User: The target is a DUF4352 domain-containing protein from Micromonosporaceae, and the binder is an antibody Fv.

Target: MRGGDFEFTVNSVKCGLSKVGDEFLNVRAQGSYCQIIVTAKNVTRSAHLFNAGSTLTAQDGAGREYSPDGRAGMYGNEDAQGFLDQINPGNSVRAKVHFDVPKGTKLKSITFDAGLFTLAEDAVVTL

Starting design: VH: QVQLVQSGAEVKKPGASVKVSCKASGYTSTKYFIHWVRQAPGQGLEWMGWIYLKKGIAKYNEKFKGKATMTSDTSASTAYMELSSLRSDDTAVYYCARMALPPLAFGYWGQGTTVTVSS VL: DIVMTQSPSTLSASVGDRVTITCKASQSVSNELAWYQQKPGKAPKLLISDASNLQSGVPSRFSGSGSGTEFTLTISSLQPDDFATYFCQQEKSFIWTFGQGTKLEIK

Modelled complex:
Amino acid sequence: MRGGDFEFTVNSVKCGLSKVGDEFLNVRAQGSYCQIIVTAKNVTRSAHLFNAGSTLTAQDGAGREYSPDGRAGMYGNEDAQGFLDQINPGNSVRAKVHFDVPKGTKLKSITFDAGLFTLAEDAVVTL
Amino acid sequence: QVQLVQSGAEVKKPGASVKVSCKASGYTSTKYFIHWVRQAPGQGLEWMGWIYLKKGIAKYNEKFKGKATMTSDTSASTAYMELSSLRSDDTAVYYCARMALPPLAFGYWGQGTTVTVSS
Amino acid sequence: DIVMTQSPSTLSASVGDRVTITCKASQSVSNELAWYQQKPGKAPKLLISDASNLQSGVPSRFSGSGSGTEFTLTISSLQPDDFATYFCQQEKSFIWTFGQGTKLEIK
């Protein structure tokens, strides 16, 4: 799925997580986290900055829209992968993206924002 | 308990560079991020970036790319920030900071390092 | 970047007064908003996280409220130790941004 400078793959969806991180350095959800594992590939000829925290949004079946939790992204990823990464042409980054949702919420789709300064359309992946 | 101790104040001429250190103690996790925040005289706080102390991987606020370079010495539990091509408007207090446990906000701050750039 | 705007920029008050400081975000930050106190020559001190979660050791006269784009810090009965500059900060995005500060001065 292509959204602007990147081609996106949703690798997995796992909901119902109460916290992310390790035993000592972790963050807890207000509701529960839905964890989306995504791969972003730079499909252009120049390096581009990727930030999953600003690129992804999630939608549930009740019309609600969610933004990624930045602290969960920081502590839920080894080396904070997927957040403020410059990706060279042809390279990919894999990120765990977390949405703090009401308990029992099922996500229906993920939107990948093509960016404010591009003519490309956003990508929507049905879950 | 987490403690962040920074290097002392610096006075520099325009065009010089300066390297500020932040030594962390009380570290108990393999995931340890040191944030750098600047405060110009009489001004608010600006987040400059962070460095993952364990691996030396740094991420920058775009406003400070090319000005700031963050490095680390993992064996000494020390983060560094170098400012290059100093100008008078680089005069500020530079803080290192870390999020509280659990990480909710910047709960731990160094004492600050005053960098004065004057001709 | 998410722009954080505080009001007022300066507030004059007397010991015992109830004071309120407002912070507005340019887009929703949910409840991921912190408040800091800073005295001259000192590092900022965390007072409140997640909009309303009072940090250990912070006096109960401090309280925070709000969600989304509007937040308030309230001091119910101002004490001499409370004269300082106050900053809000959002943690929703990976580009951490602070309000410009509110200086609370003795009247």

What is the site like?

Expert: It combines nonpolar surface at target M74, Y75, F83 and L84 with charges at D69, R71, D79 and D85. Every structure and binding outcome here is computed, not measured. Antibody residues are labelled heavy or light and numbered sequentially along each chain. Each design is built on and compared with the baseline, the best so far.

User: Will the target be bound less tightly after heavy K55Y+L104W?

Expert: Yes, less tightly, by prediction. Heavy K55 forms salt bridges with target E78 and D79, which tyrosine cannot replace, and heavy L104's backbone hydrogen-bonds to target R71. The variant has no reliable placement, so charge loss is only a possible cause.

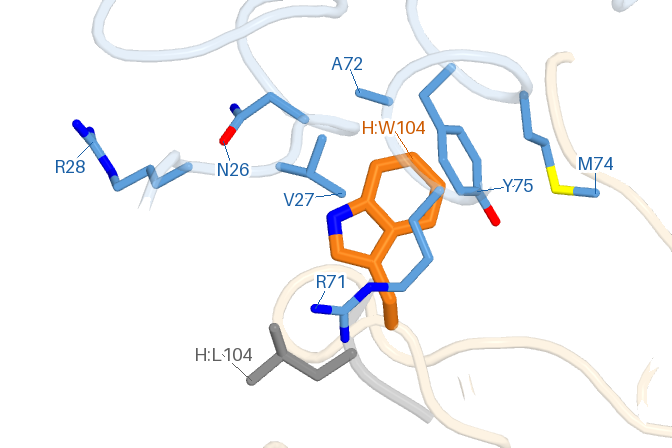
Heavy L104W is overlaid on the earlier pose near target R71, M74 and Y75, with the old side chain gray, the new orange and the target's residues blue. Each close-up shows one of several predicted models, with close polar atoms joined by dashes; the discussion ignores those that don't recur across predictions.

User: Is light E32Y+I95T predicted to be the better binder?

Expert: No, predicted worse. Light E32 pairs with target R71, though close to the like-charged D69, and light I95 rests against target L84. The new contacts are uncertain, but threonine may suit that leucine poorly.

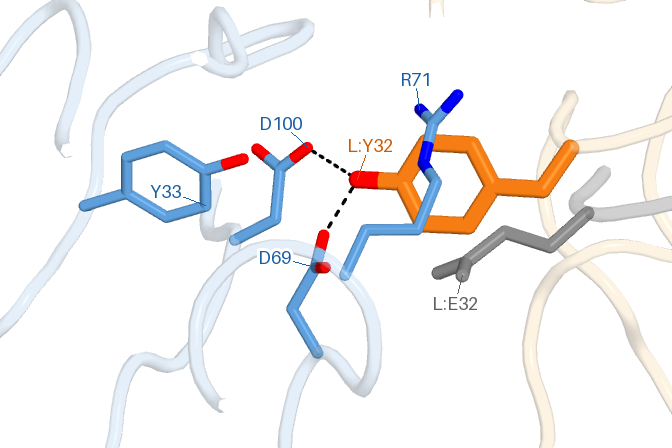
Light E32Y is shown with target D69, R71 and D100.

User: True or false: light E32Y+F94N strengthens binding.

Expert: True, predicted binding improves, and this becomes the baseline. Light Y32 gives up the salt bridge but hydrogen-bonds to target D69 and D100, plausibly relieving repulsion. Light N94 keeps target G70 and F83, loses M74 and L84, and hydrogen-bonds to N51. Light E32Y also appears in the previous design, so its partner mutation matters.

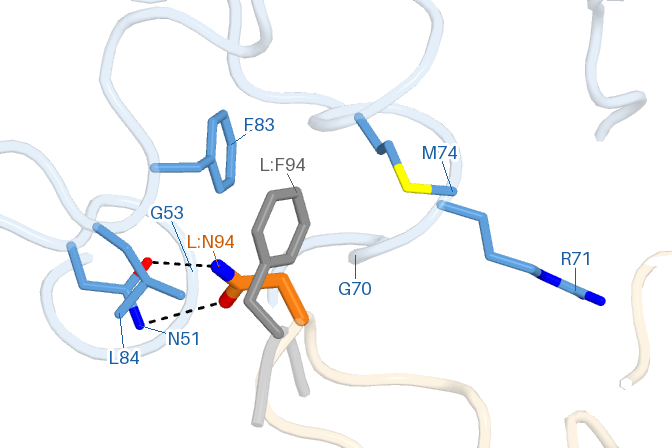
Light F94N is shown with target N51, G70 and F83.

User: Does heavy M99Y+L104W + light S93T loosen binding?

Expert: Yes, predicted binding is far weaker. In the baseline, heavy M99 meets target M74, heavy L104 meets target V27 and R71, and light S93 grazes target G70. Two larger rings may crowd the interface, though no dependable structure shows it.

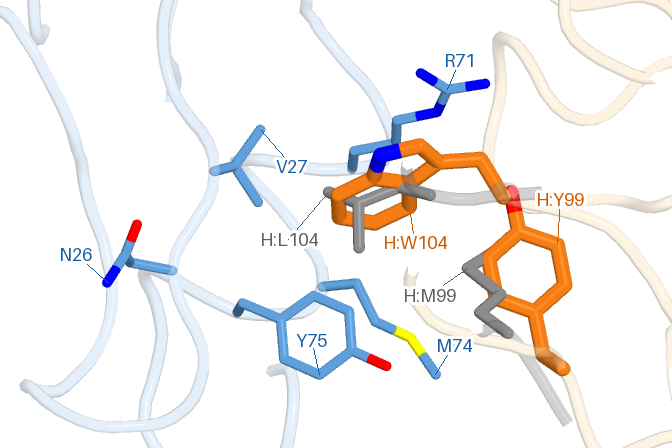
Heavy M99Y+L104W is shown with target V27, R71 and M74.

User: Is light N31Y+N94M expected to bind better?

Expert: No, predicted far worse. Light N31 only brushes target Q30, while light N94 has a hydrogen bond to target N51 that methionine would probably lose. Where the new side chains settle is unresolved.

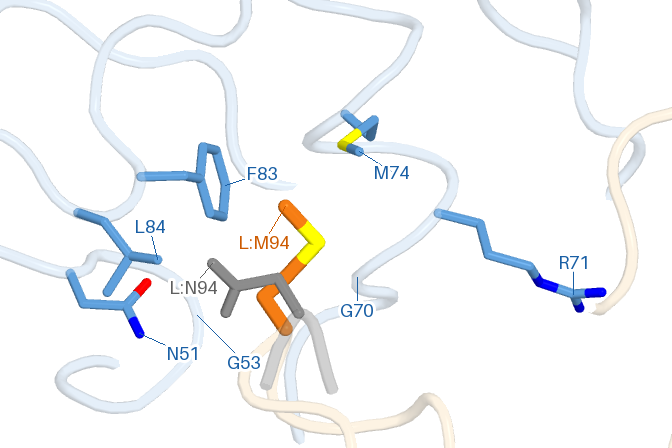
Light N94M is shown with target N51, G70 and F83.

User: True or false: heavy F33M+A105E strengthens binding.

Expert: False; modelled binding gets much weaker. The mutations remove a ring lying against target M74 and Y75 and add a charge at a position without steady target contact. With the variant's placement uncertain, either could be responsible.

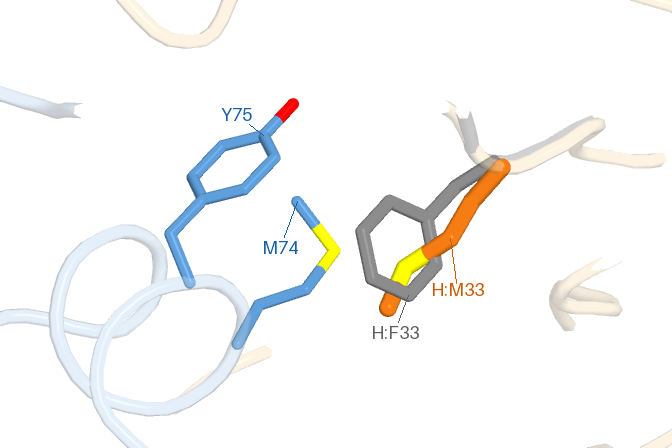
Heavy F33M is overlaid on the earlier pose beside target M74 and Y75.

User: Will heavy K31F+F33I+P103S hold the target less tightly?

Expert: No, more tightly in the prediction, making it the baseline. Heavy F31 loses lysine's faint touch on target L25, heavy I33 merely skims target M74, and heavy S103 newly grazes target R71 and Y75. These contacts hardly explain the gain. It may be indirect: heavy P102 now lies against target Y75 and bonds to it through its backbone. Light K92 also gains a hydrogen bond to target S67, while those to target D100 and N51 disappear.

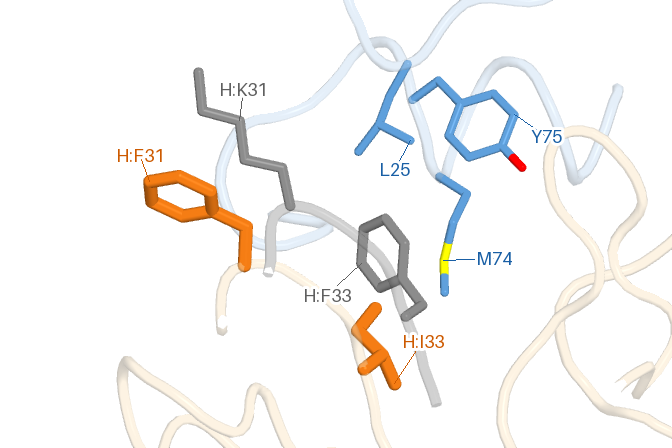
Heavy K31F+F33I is shown with target L25, M74 and Y75.

User: Is heavy Y32K+K59E the better predicted binder?

Expert: No, predicted far worse. Heavy Y32 has no stable contact, but heavy K59 hydrogen-bonds to the target backbone at D79, A80 and F83 and pairs with D85. Glutamate cannot donate those bonds and might repel the aspartate, although no trustworthy pose emerges.

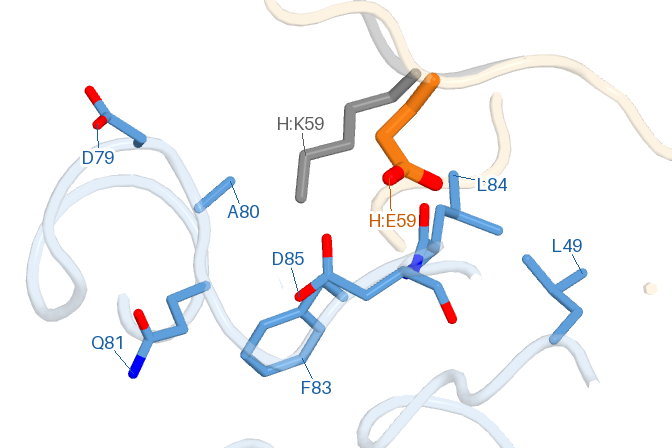
Heavy K59E is overlaid on the earlier pose near target A80, F83 and D85.

User: True or false: heavy P102Q+L104Y improves binding.

Expert: False; computed binding drops sharply. Heavy P102 engages target Y75, and heavy L104 sits against target R71 and M74. The replacements cannot be placed reliably, but losing proline's rigidity or adding bulk could disturb CDR-H3.

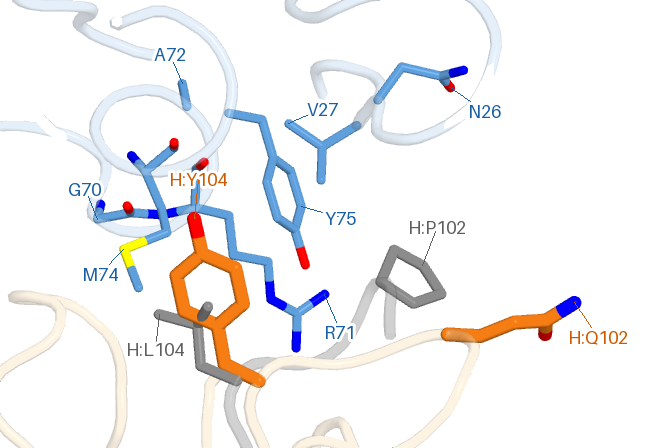
Heavy P102Q+L104Y is overlaid on the earlier pose near target R71, M74 and Y75.

User: Is binding looser after heavy Y32A+P102E + light Y32F?

Expert: Yes, predicted much looser, with no clear bound arrangement. Heavy Y32 has no steady contact to lose, but the proline beside target Y75 goes, as does the light Y32 hydroxyl that can bond to target D69. Both losses may contribute.

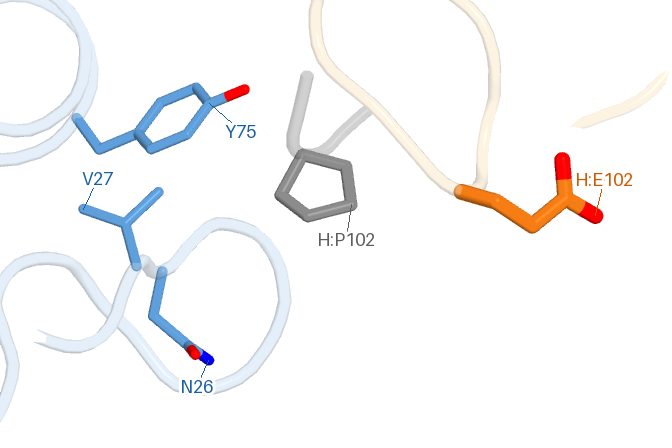
Heavy P102E is overlaid on the earlier pose near target N26, V27 and Y75.

User: Is heavy M99L+P102L + light S93N predicted to bind better?

Expert: No, predicted far worse. Heavy M99 and light S93 only skim target M74 and G70, respectively. The new geometry is uncertain, but amide, acidic and nonpolar replacements of heavy P102 all accompany large losses, suggesting that proline's shape matters.

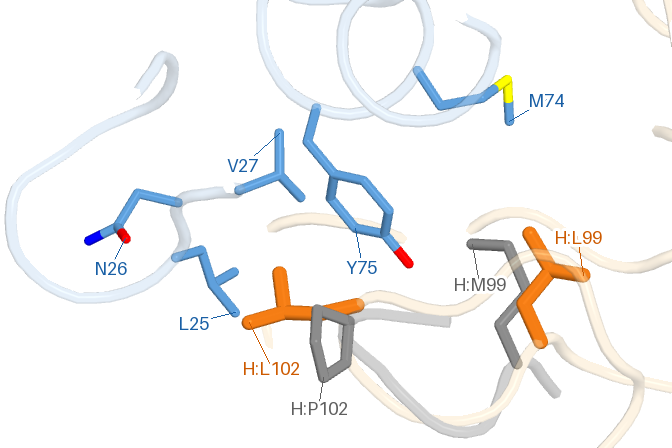
Heavy M99L+P102L is shown with target M74 and Y75.

User: True or false: heavy K59I+L104W strengthens binding.

Expert: False; predicted binding weakens. Heavy I59 still meets target L84 but loses lysine's hydrogen bonds and salt bridge. Heavy W104 keeps target R71 and M74, adding G70 and a hydrogen bond to Y75. The antibody shifts, and heavy K55 loses its bridge to target D79. The lost polar contacts seem to outweigh the gains.

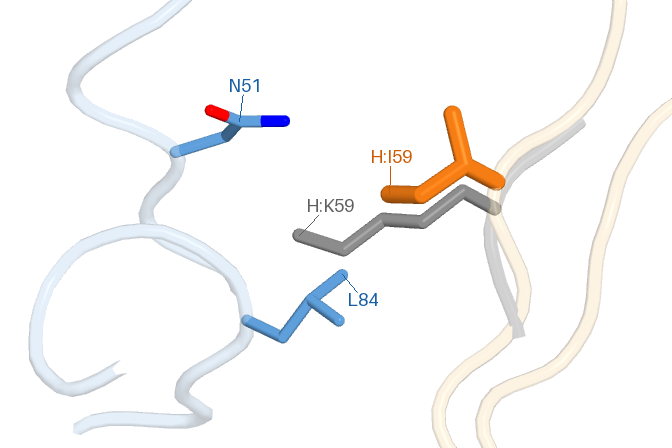
Heavy K59I appears near target N51 and L84, with the old binder overlaid on the new pose.

User: Will the target be bound less tightly after heavy Y32D + light N94Y?

Expert: No, more tightly as modelled, and this becomes the baseline. Where light N94 rests only on target F83, tyrosine also reaches A52, G53, P68, G70 and G82. These small residues plausibly leave room for a broad ring. Heavy position 32 has no steady contact before or after, though an indirect contribution remains possible.

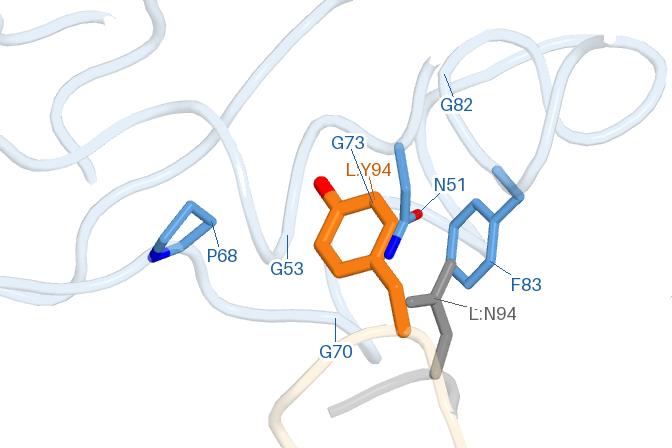
Light N94Y is shown with target G53, P68, G70, G82 and F83.

User: Is heavy P102N+S103T expected to be the better binder?

Expert: No, predicted far worse. The backbone hydrogen bond from heavy position 102 moves from target Y75 to R71, and heavy T103 brushes only target R71. The pose changes and heavy K59 loses its bond to target A80, consistent with proline helping to position the interface.

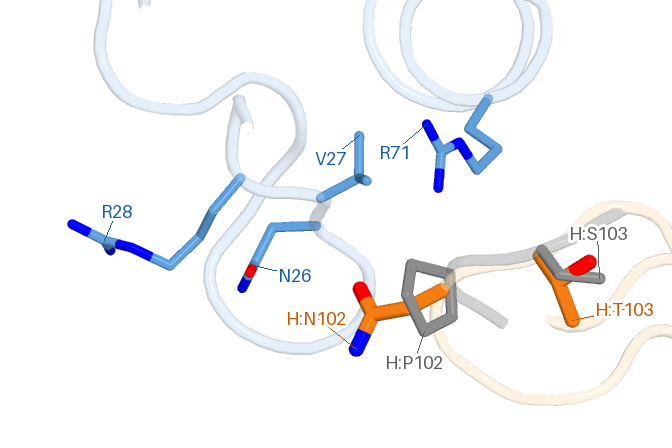
Heavy P102N+S103T appears near target V27 and R71, with the old binder overlaid on the new pose.

User: True or false: heavy I57M + light D50Q+Y94F tightens binding.

Expert: False; predicted binding is far weaker. Heavy I57 lies against target D79, light D50 pairs with target R71, and light Y94 covers the glycine-rich patch. Losing the charge or the hydroxyl could hurt, but the modelled complex is too uncertain to say.

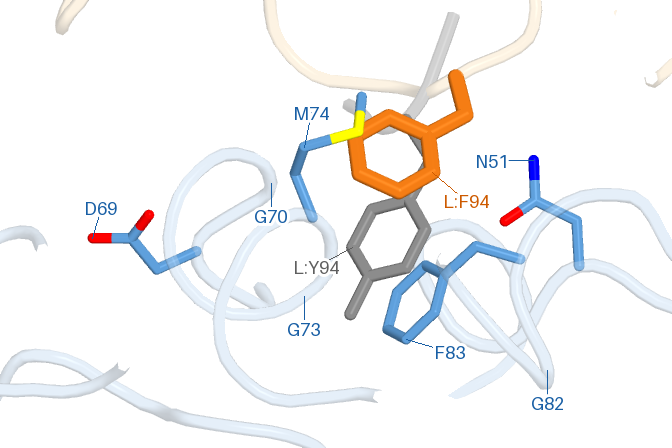
Light Y94F is shown with target G70, G82 and F83.

User: Does heavy L101F + light E91Y bind less tightly?

Expert: Yes, much less tightly, by prediction. Heavy F101 keeps target L25 and Y75 and adds N26, but light Y91 loses the salt bridge to target R71 and finds no steady partner. Hydrogen bonds to target Y75 and D69 also vanish. Extra packing apparently cannot compensate.

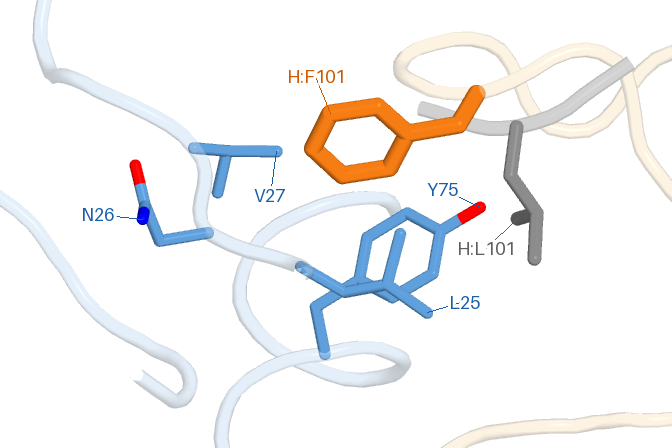
Heavy L101F is shown with target L25, N26 and Y75.

User: Which design is best overall?

Expert: The one carrying heavy K31F+Y32D+F33I+P103S + light E32Y+F94Y. It is predicted to bind far better than the start, with a confidently modelled interface in which heavy F31 now reaches target L25 and M74.

Sequence: VH: QVQLVQSGAEVKKPGASVKVSCKASGYTSTFDIIHWVRQAPGQGLEWMGWIYLKKGIAKYNEKFKGKATMTSDTSASTAYMELSSLRSDDTAVYYCARMALPSLAFGYWGQGTTVTVSS VL: DIVMTQSPSTLSASVGDRVTITCKASQSVSNYLAWYQQKPGKAPKLLISDASNLQSGVPSRFSGSGSGTEFTLTISSLQPDDFATYFCQQEKSYIWTFGQGTKLEIK

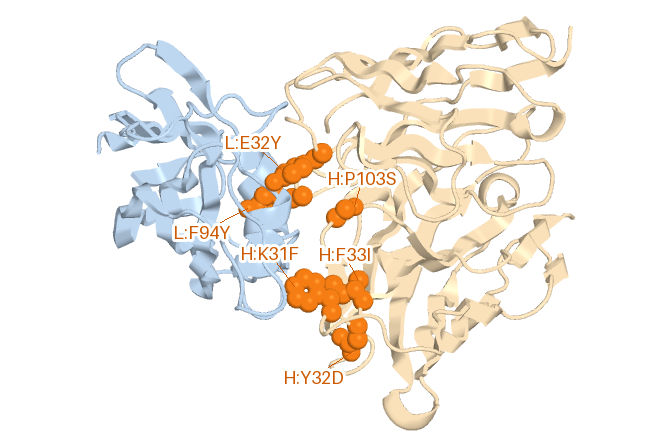
The whole complex shows the target in pale blue, the binder in pale orange and side chains differing from the start as orange spheres.

User: What does this target want from a binder?

Expert: The predictions favor matched charges: acids at light 50 and 91 for target R71, and lysines at heavy 55 and 59 for target D79, D85 and the nearby backbone. They favor tyrosine at light 32, bonding to target D69, and at light 94, covering the patch around target G70 and F83. Around target M74 and Y75, they favor keeping heavy M99, L101, P102 and L104, all nonpolar.

They argue against removing those charges, replacing that proline or putting a large aromatic at heavy 104. Since the mutations always come in groups, each single-position preference is an inference.